Designing a minibinder against a Chloroflexota DUF3024 protein

The site on this DUF3024 domain-containing protein from Chloroflexota poses a problem of mixed chemistry. A strand bearing aromatic and aliphatic side chains runs beside a helix and a loop, with charged and polar groups around it. A binder has to cover the nonpolar surface while compensating any polar groups that it takes away from water. All structures and changes in binding described here are computed predictions, with no laboratory measurement behind them.

Target sequence: MTPDDFERDVRAIVAAWAYICWIYLLDKTKRAVKMRLHIDNECFVQVYANLQKSLISYTLVLNRTRIYGRDYDGGKWHRHPYDAPESHDFSDEGSRETSLSEFLAEAQLILQASGIL

Starting minibinder, 87 residues: NRSAAEEALSVLERGMEAVSQGASPEEVQDFLYRFRQFLEEAIEENPAAIEIFKRRVERLLRENPGNPAIRDFLEQIRDNLDFIEAR

Here is the predicted structure of the unmutated complex.
């Protein structure tokens, strides 16, 4: 999978999620891609992937602050839970393999419960 | 005084100038977001606005073949116009 393939796949997935209003491609190199999937100017899902190192980061950002996240690093997933975003959750739920679609579903629920959506 | 379409065009042109001058990712994000806001209003006023802007962006891409920053900015606008239209 190339960075171009990854970007294309992200755009295809995001098309199904009406709460994402647009997409900002911040950076794309030979090995990595960083994208922001915007709900508004202060609220977005940031997607980072380093395809050479097999690193994935999904981050829900509100007002310049991570409020939720899931990362794949070193062959394992972990979560930054909404009630403690600075912590690393390696429990069964925190280490669960998570697709972008699954993350967007979680982010949508969080934003709805917070009154943002 | 200005229509939403005129405001969207103004933001597009200012964004092109800003990226040619080395605008930060945050500045680019602000231009893209502001363009989206005015485009949304323009579409509500006239649904043809989306096609008008798609044609304008294609023309601007042809007029700026040697400027990677402007090309990247315009391609991001074009990709989002396609994204909005596909919904």

The binder meets the target with its second and fourth helices and its C-terminal residue. Each candidate is made from the incumbent, the best design up to that point.

The first candidate carries Q29A in helix 2. Binder Gln29 lies against target Tyr24 and His38 and hydrogen-bonds to target Arg36 and Asn41, including the backbone of the latter. The candidate ranks lower than the starting design. Alanine only grazes Tyr24, His38 and Asn41, and probably lacks both the reach and the amide needed to engage this polar patch.

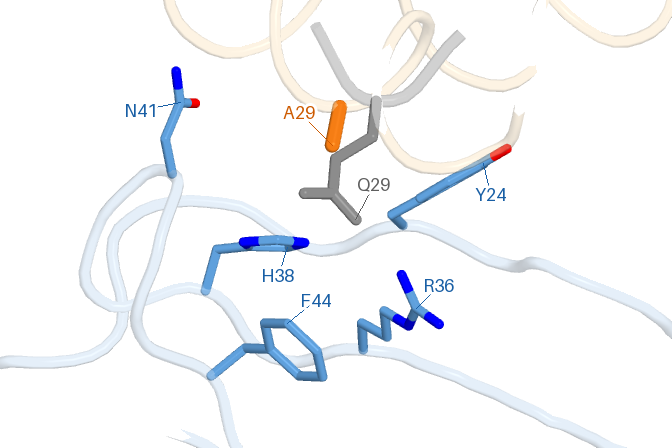
Q29A beside target Tyr24, Arg36, His38 and Asn41, with the old side chain in gray, the new one in orange and target residues in blue. Throughout, dashed lines are the polar contacts of just the one model drawn; only those that persist from model to model count as bonds in the text.

F83Y adds a hydroxyl to binder Phe83, which sits in helix 4 against target Val14, Cys21, Trp22 and Ile23. The modelled interface deteriorates sharply. No reliable pose emerges, but a plausible cause is the cost of burying a polar group among largely nonpolar neighbours.

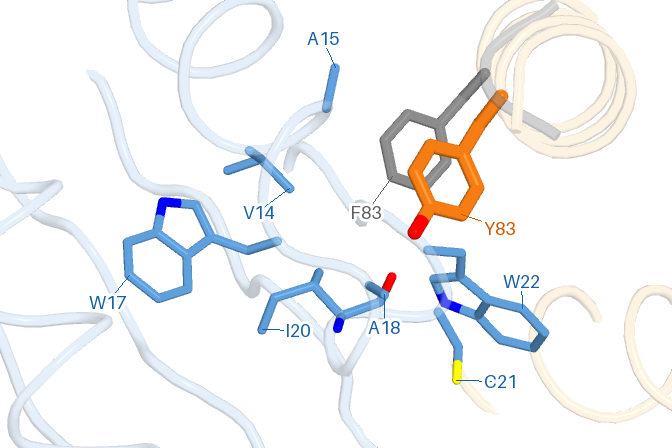
F83Y laid onto the incumbent's pose, with target Val14, Ala15, Cys21 and Trp22.

P25M replaces the helix 2 proline whose backbone hydrogen-bonds to target Tyr24. This candidate is a poorer predicted binder. Its placement is uncertain, so the contacts cannot say why the long, flexible methionine is disfavored.

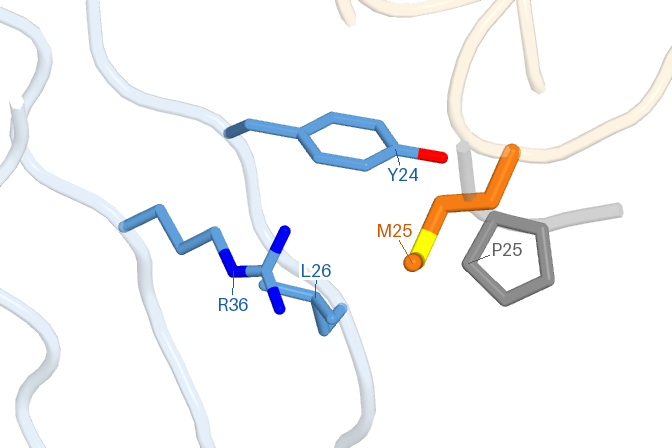
P25M near target Tyr24, Leu26 and Arg36.

At the binder's C-terminus, R87Y replaces an arginine that touches target Ala18 and hydrogen-bonds to the backbone of Trp17, Ala18 and Ile20 in the target's loop. The modelled interaction gets much weaker, and the binding geometry is left in doubt. A guanidinium can donate hydrogen bonds to several backbone carbonyls at once, an arrangement that tyrosine presumably cannot reproduce.

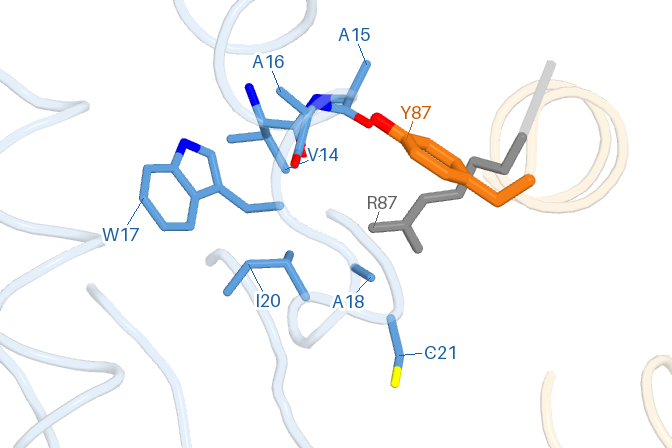
R87Y laid onto the incumbent's pose, beside target Trp17, Ala18 and Ile20.

L32I exchanges binder Leu32, which rests on target Trp22 and Tyr24 from helix 2, for its isomer. The candidate ranks far lower and cannot be placed with confidence. Since size and hydrophobicity hardly change, shape is the likely issue: branching nearer the backbone may fit poorly against these rings or within the helix.

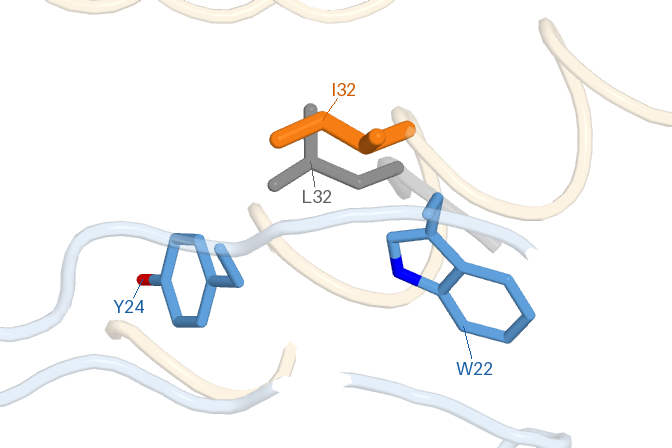
L32I with target Trp22 and Tyr24.

Y33K+R36Y alters two positions in helix 2. Binder Tyr33 contacts target Trp22, Asp40 and Asn41, while binder Arg36 lies against the same tryptophan. The result is a much poorer predicted binder. With no dependable pose and two simultaneous replacements, this candidate cannot show which one does the damage.

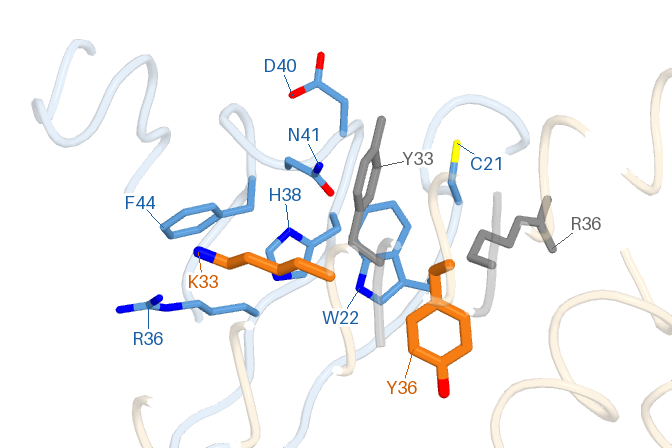
Y33K+R36Y on the binder, facing target Cys21, Trp22, Asp40 and Asn41.

R87Q puts a neutral amide where binder Arg87 bonds to the backbone of the target's loop. The modelled interface deteriorates greatly, leaving no trustworthy pose. Glutamine can donate hydrogen bonds but is shorter and uncharged, which suggests that polarity alone is not enough here.

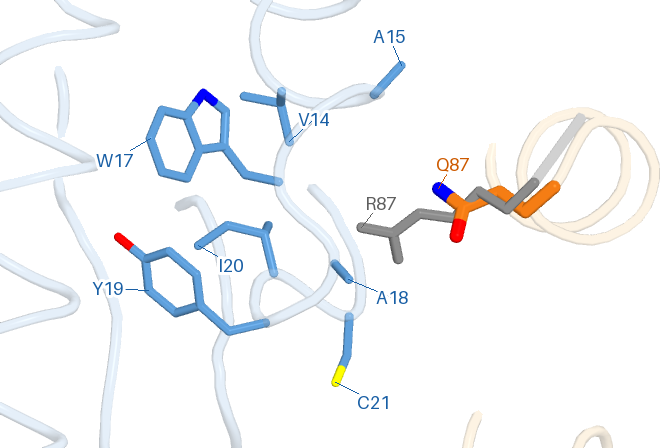
R87Q laid onto the incumbent's pose, near target Trp17, Ala18, Tyr19 and Ile20.

Y33G, still made from the starting design, removes the binder ring that contacts target Trp22, Asp40 and Asn41. The modelled interaction gets stronger, and this candidate becomes the incumbent. Glycine makes only glancing contact with Trp22 and Asn41. Elsewhere, binder Pro25 settles against target Tyr24, binder Gln29 loses a hydrogen bond to target Asn41, and binder Asn80 loses contact with target Trp22. These changes do not obviously add up to a gain, but the tyrosine may have been crowding the interface.

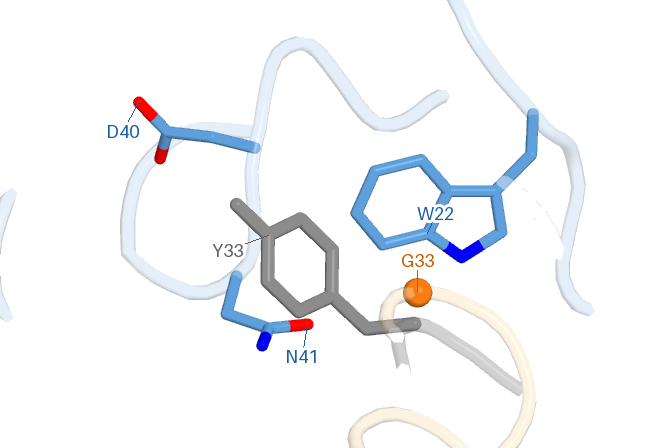
Y33G opposite target Trp22, Asp40 and Asn41.

P25D introduces a carboxylate at binder Pro25, which now lies against target Tyr24. The candidate ranks higher, so P25D is carried forward with Y33G. Aspartate keeps the contact with Tyr24 and hydrogen-bonds to it, while binder Gln29 gains a backbone hydrogen bond to target Trp22. A short, strong acceptor probably suits the tyrosine in a way that methionine does not, and aspartate is also generally comfortable near the start of a helix.

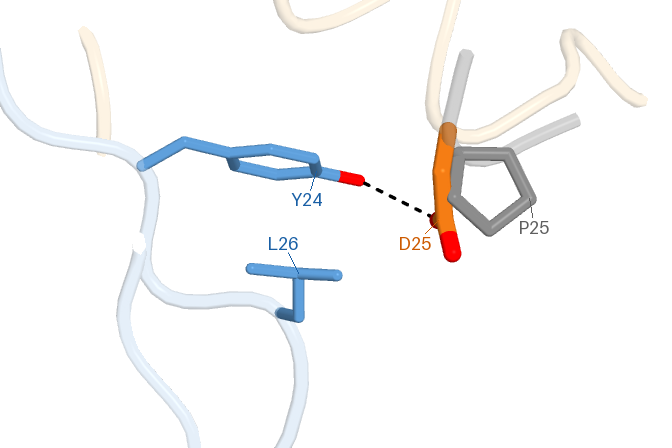
P25D beside target Tyr24 and Leu26.

In helix 4, Q76F replaces a glutamine that lies along target Tyr24 and Leu25 and hydrogen-bonds to the Leu25 backbone. Predicted binding is much poorer, and the complex has no well-defined arrangement. Phenylalanine cannot make that hydrogen bond, and its ring may cover a backbone group of the strand without giving it a partner.

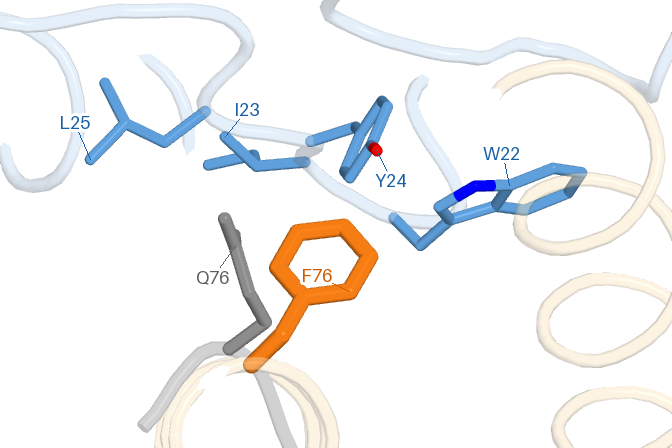
Q76F alongside target Trp22, Ile23, Tyr24 and Leu25.

R87M substitutes a long, nonpolar chain for the binder arginine that bonds to the target's loop backbone. The candidate ranks far below the incumbent. Its pose is unreliable, but the result agrees with those for tyrosine and glutamine: the guanidinium, more than a long flexible chain, seems to be what matters.

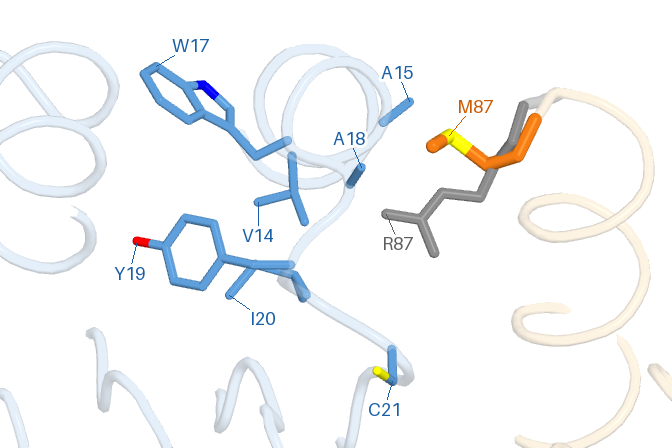
R87M laid onto the incumbent's pose, with target Val14, Trp17, Ala18 and Ile20.

F83L puts an aliphatic side chain at binder Phe83, which in the incumbent touches target Val14, Ala15, Ile20, Cys21, Trp22 and Ile23. The modelled interface improves, and F83L joins the retained replacements. Leucine covers a smaller patch made of Val14, Ala15 and Ile23. Binder Arg36 gains a hydrogen bond to the backbone of target Cys21, binder Asn80 regains contact with target Trp22, and binder Arg87 trades a bond to the backbone of target Ala18 for one to Val14. Unlike tyrosine, leucine keeps the position nonpolar, and its smaller size may let neighbouring residues seat better.

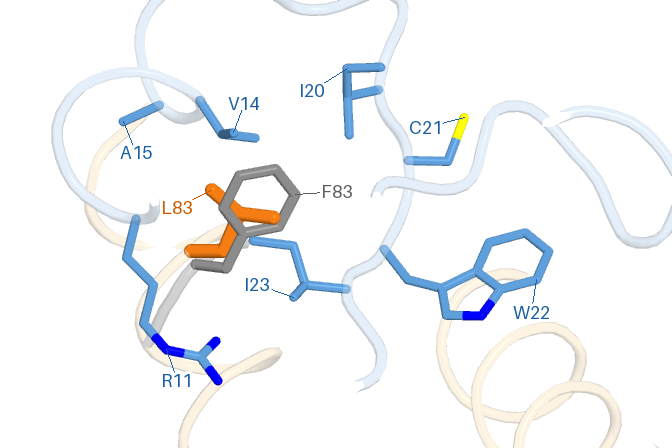
F83L among target Val14, Ala15, Ile20, Cys21, Trp22 and Ile23.

R36Y+Q76N changes both contact helices. Binder Arg36 lies against target Cys21 and Trp22 and bonds to the Cys21 backbone, while binder Gln76 touches target Tyr24 and Leu25 and bonds to the Leu25 backbone. The modelled interaction becomes far weaker. Tyrosine keeps only the Trp22 contact, and the shorter asparagine bonds to the backbone of target Ile23 instead. Binder Gln29 gains a hydrogen bond to target His38 but loses its backbone bond to Trp22, binder Leu32 leaves that tryptophan, and binder Arg87 loses a bond to the backbone of target Ala15. The fit along the strand appears disturbed, though the pair alone cannot assign blame.

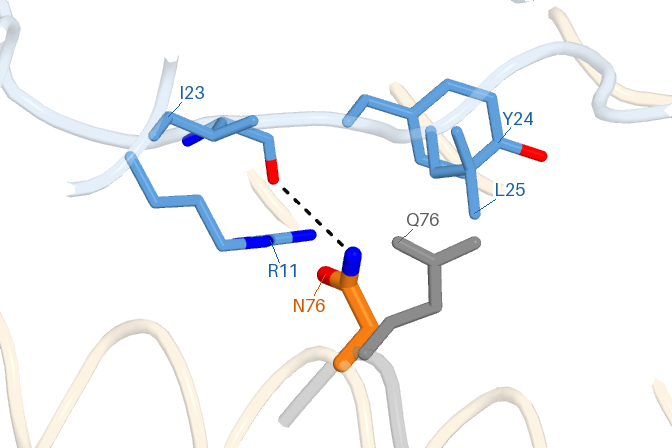
The Q76N replacement with target Arg11, Ile23, Tyr24 and Leu25.

The next candidate carries R36Y alone, again replacing the binder arginine that meets target Cys21 and Trp22. It ranks far lower. Tyrosine rests on Trp22 without bonding to the Cys21 backbone. Binder Gln29 exchanges its packing against target His38 for a hydrogen bond and loses its backbone bond to Trp22, and binder Asp30 loses its bond to target Asn41. R36Y is thus enough to cause a large predicted loss, perhaps because the rigid ring displaces helix 2. It may explain both earlier pairs that contain it, so the separate effects of Y33K and Q76N remain unknown.

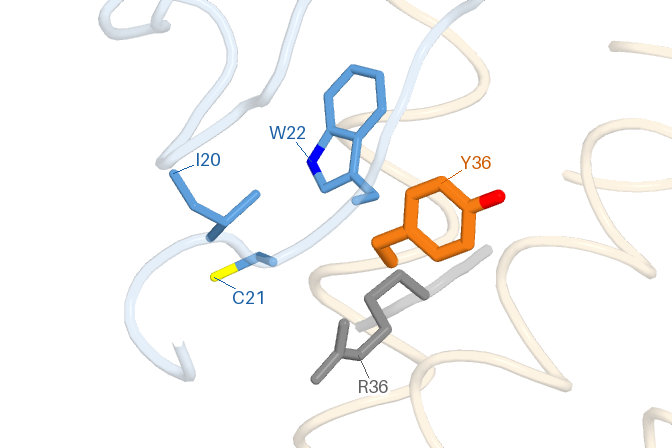
R36Y on the binder, beside target Ile20, Cys21 and Trp22.

R71V+D79G removes two charges from helix 4. Binder Arg71 has no consistent contact with the target, whereas binder Asp79 forms a salt bridge with target Arg11 and also sits near the like-charged target Glu7. This is a better predicted binder, and both replacements enter the incumbent. Val71 likewise makes no lasting contact, Gly79 only brushes Arg11, and binder Gln29 gains a hydrogen bond to the backbone of target Asn41. Relief of repulsion from Glu7 may outweigh the lost salt bridge, but neither replacement is tested alone, so neither can take the credit.

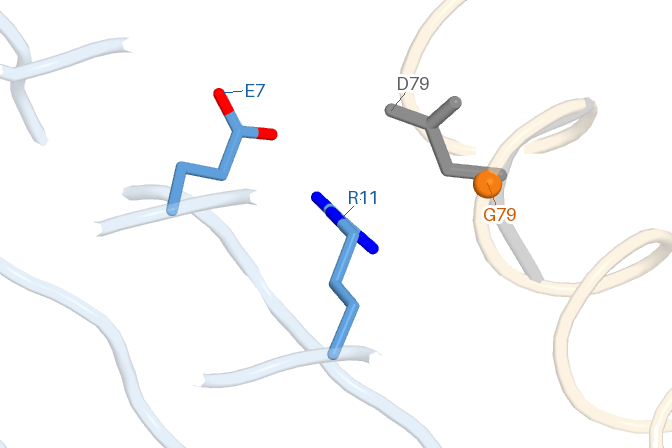
The D79G replacement near target Glu7 and Arg11.

G33Y returns tyrosine to binder position 33, where glycine scarcely reaches target Trp22. The modelled interface deteriorates markedly. The ring lies against Trp22, and binder Glu26 gains a salt bridge with target Arg64. Binder Gln29, however, loses its backbone bond to Trp22, its hydrogen bond to target Arg36 and its packing against target His38. Together with Y33G, this suggests that a large ring here costs more in the seating of helix 2 than it earns through its own contact.

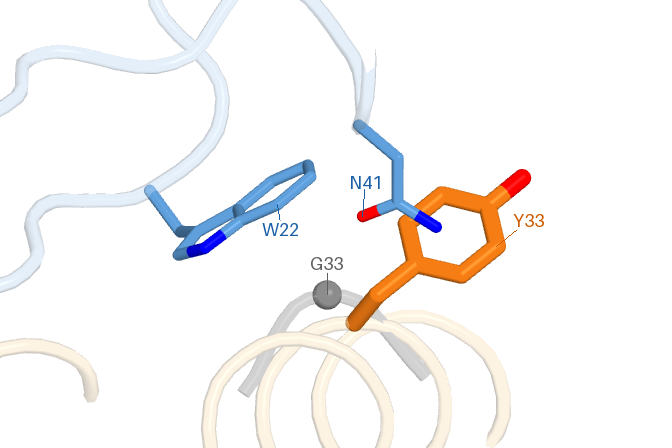
G33Y facing target Trp22 and Asn41.

N80Y+L83Q changes neighbouring turns of helix 4. Binder Asn80 touches target Trp22 and bonds to the backbone of target Ile23, and binder Leu83 covers target Val14, Ala15 and Ile23. The candidate is a far poorer predicted binder, with no credible placement. The cause could be the exchange of a backbone-binding amide for a bulky ring, the arrival of a polar group on a nonpolar patch, or both.

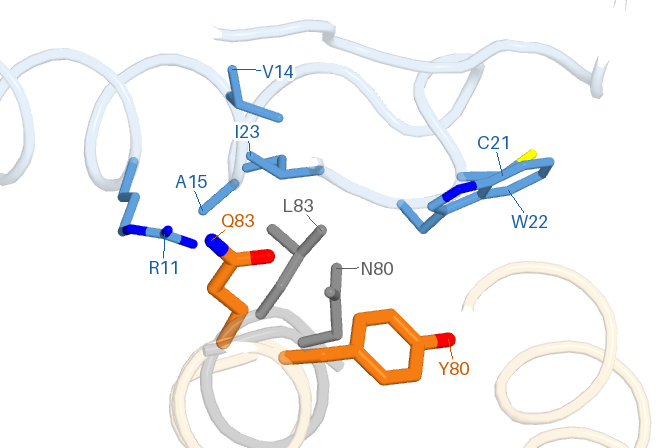
N80Y+L83Q laid onto the incumbent's pose, with target Val14, Ala15, Trp22 and Ile23.

N80H+R87H places histidine at binder Asn80, the partner of the target's Ile23 backbone, and at binder Arg87, which now bonds to the backbone of target Val14, Ala15, Trp17 and Ile20. The modelled interaction gets much weaker, and the pose is unresolved. Losing arginine would fit the other results at position 87, although a contribution from N80H cannot be excluded.

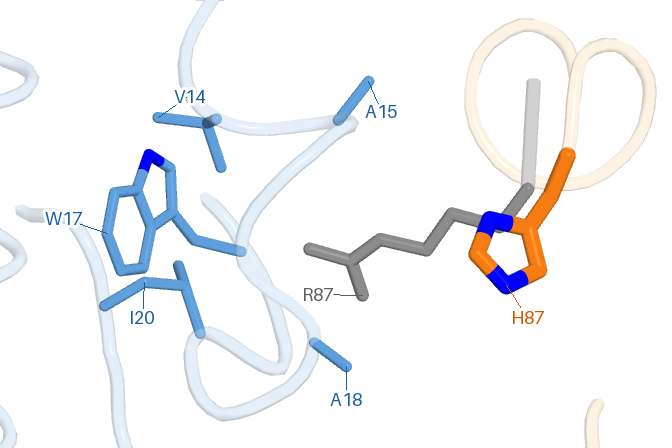
The R87H replacement laid onto the incumbent's pose, beside target Val14, Ala15, Trp17, Ala18 and Ile20.

The best design overall is P25D+Y33G+R71V+D79G+F83L. It ranks far higher than the starting design, and its interface is predicted with confidence.

Final sequence: NRSAAEEALSVLERGMEAVSQGASDEEVQDFLGRFRQFLEEAIEENPAAIEIFKRRVERLLRENPGNPAIVDFLEQIRGNLDLIEAR

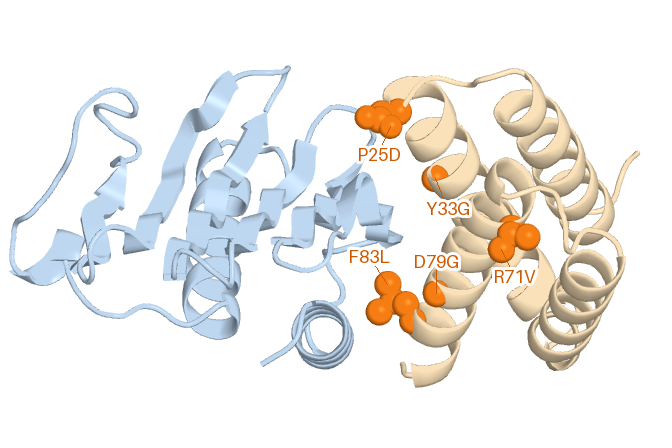
The whole final complex, with the target in pale blue, the binder in pale orange and the side chains that differ from the start as orange spheres.

The predictions favor a binder that pairs polar side chains with the target's exposed backbone. The clearest case is binder Arg87, which engages the end of the target's helix and the following loop, and for which tyrosine, glutamine and methionine are all poor substitutes. Binder Gln76 and Asn80 offer amides to the backbone of target Leu25 and Ile23, although Asn80 is changed only in pairs. At binder position 36, arginine is strongly preferred to tyrosine, even though in the final model it only rests against target Cys21.

Around the target's side chains, the predictions favor leucine at binder position 32, against Trp22 and Tyr24, and at position 83, against Val14, Ala15 and Ile23. They also favor binder Asp25 as a partner for target Tyr24, binder Gln29 for target Arg36, His38 and Asn41, and glycine over tyrosine at position 33. Binder Val71 and Gly79 are supported only as a pair. The binder choices they argue against are aromatic rings at 33, 36 and 76, isoleucine at 32, methionine at 25, alanine at 29, a polar group at 83, and loss of the arginine at 87.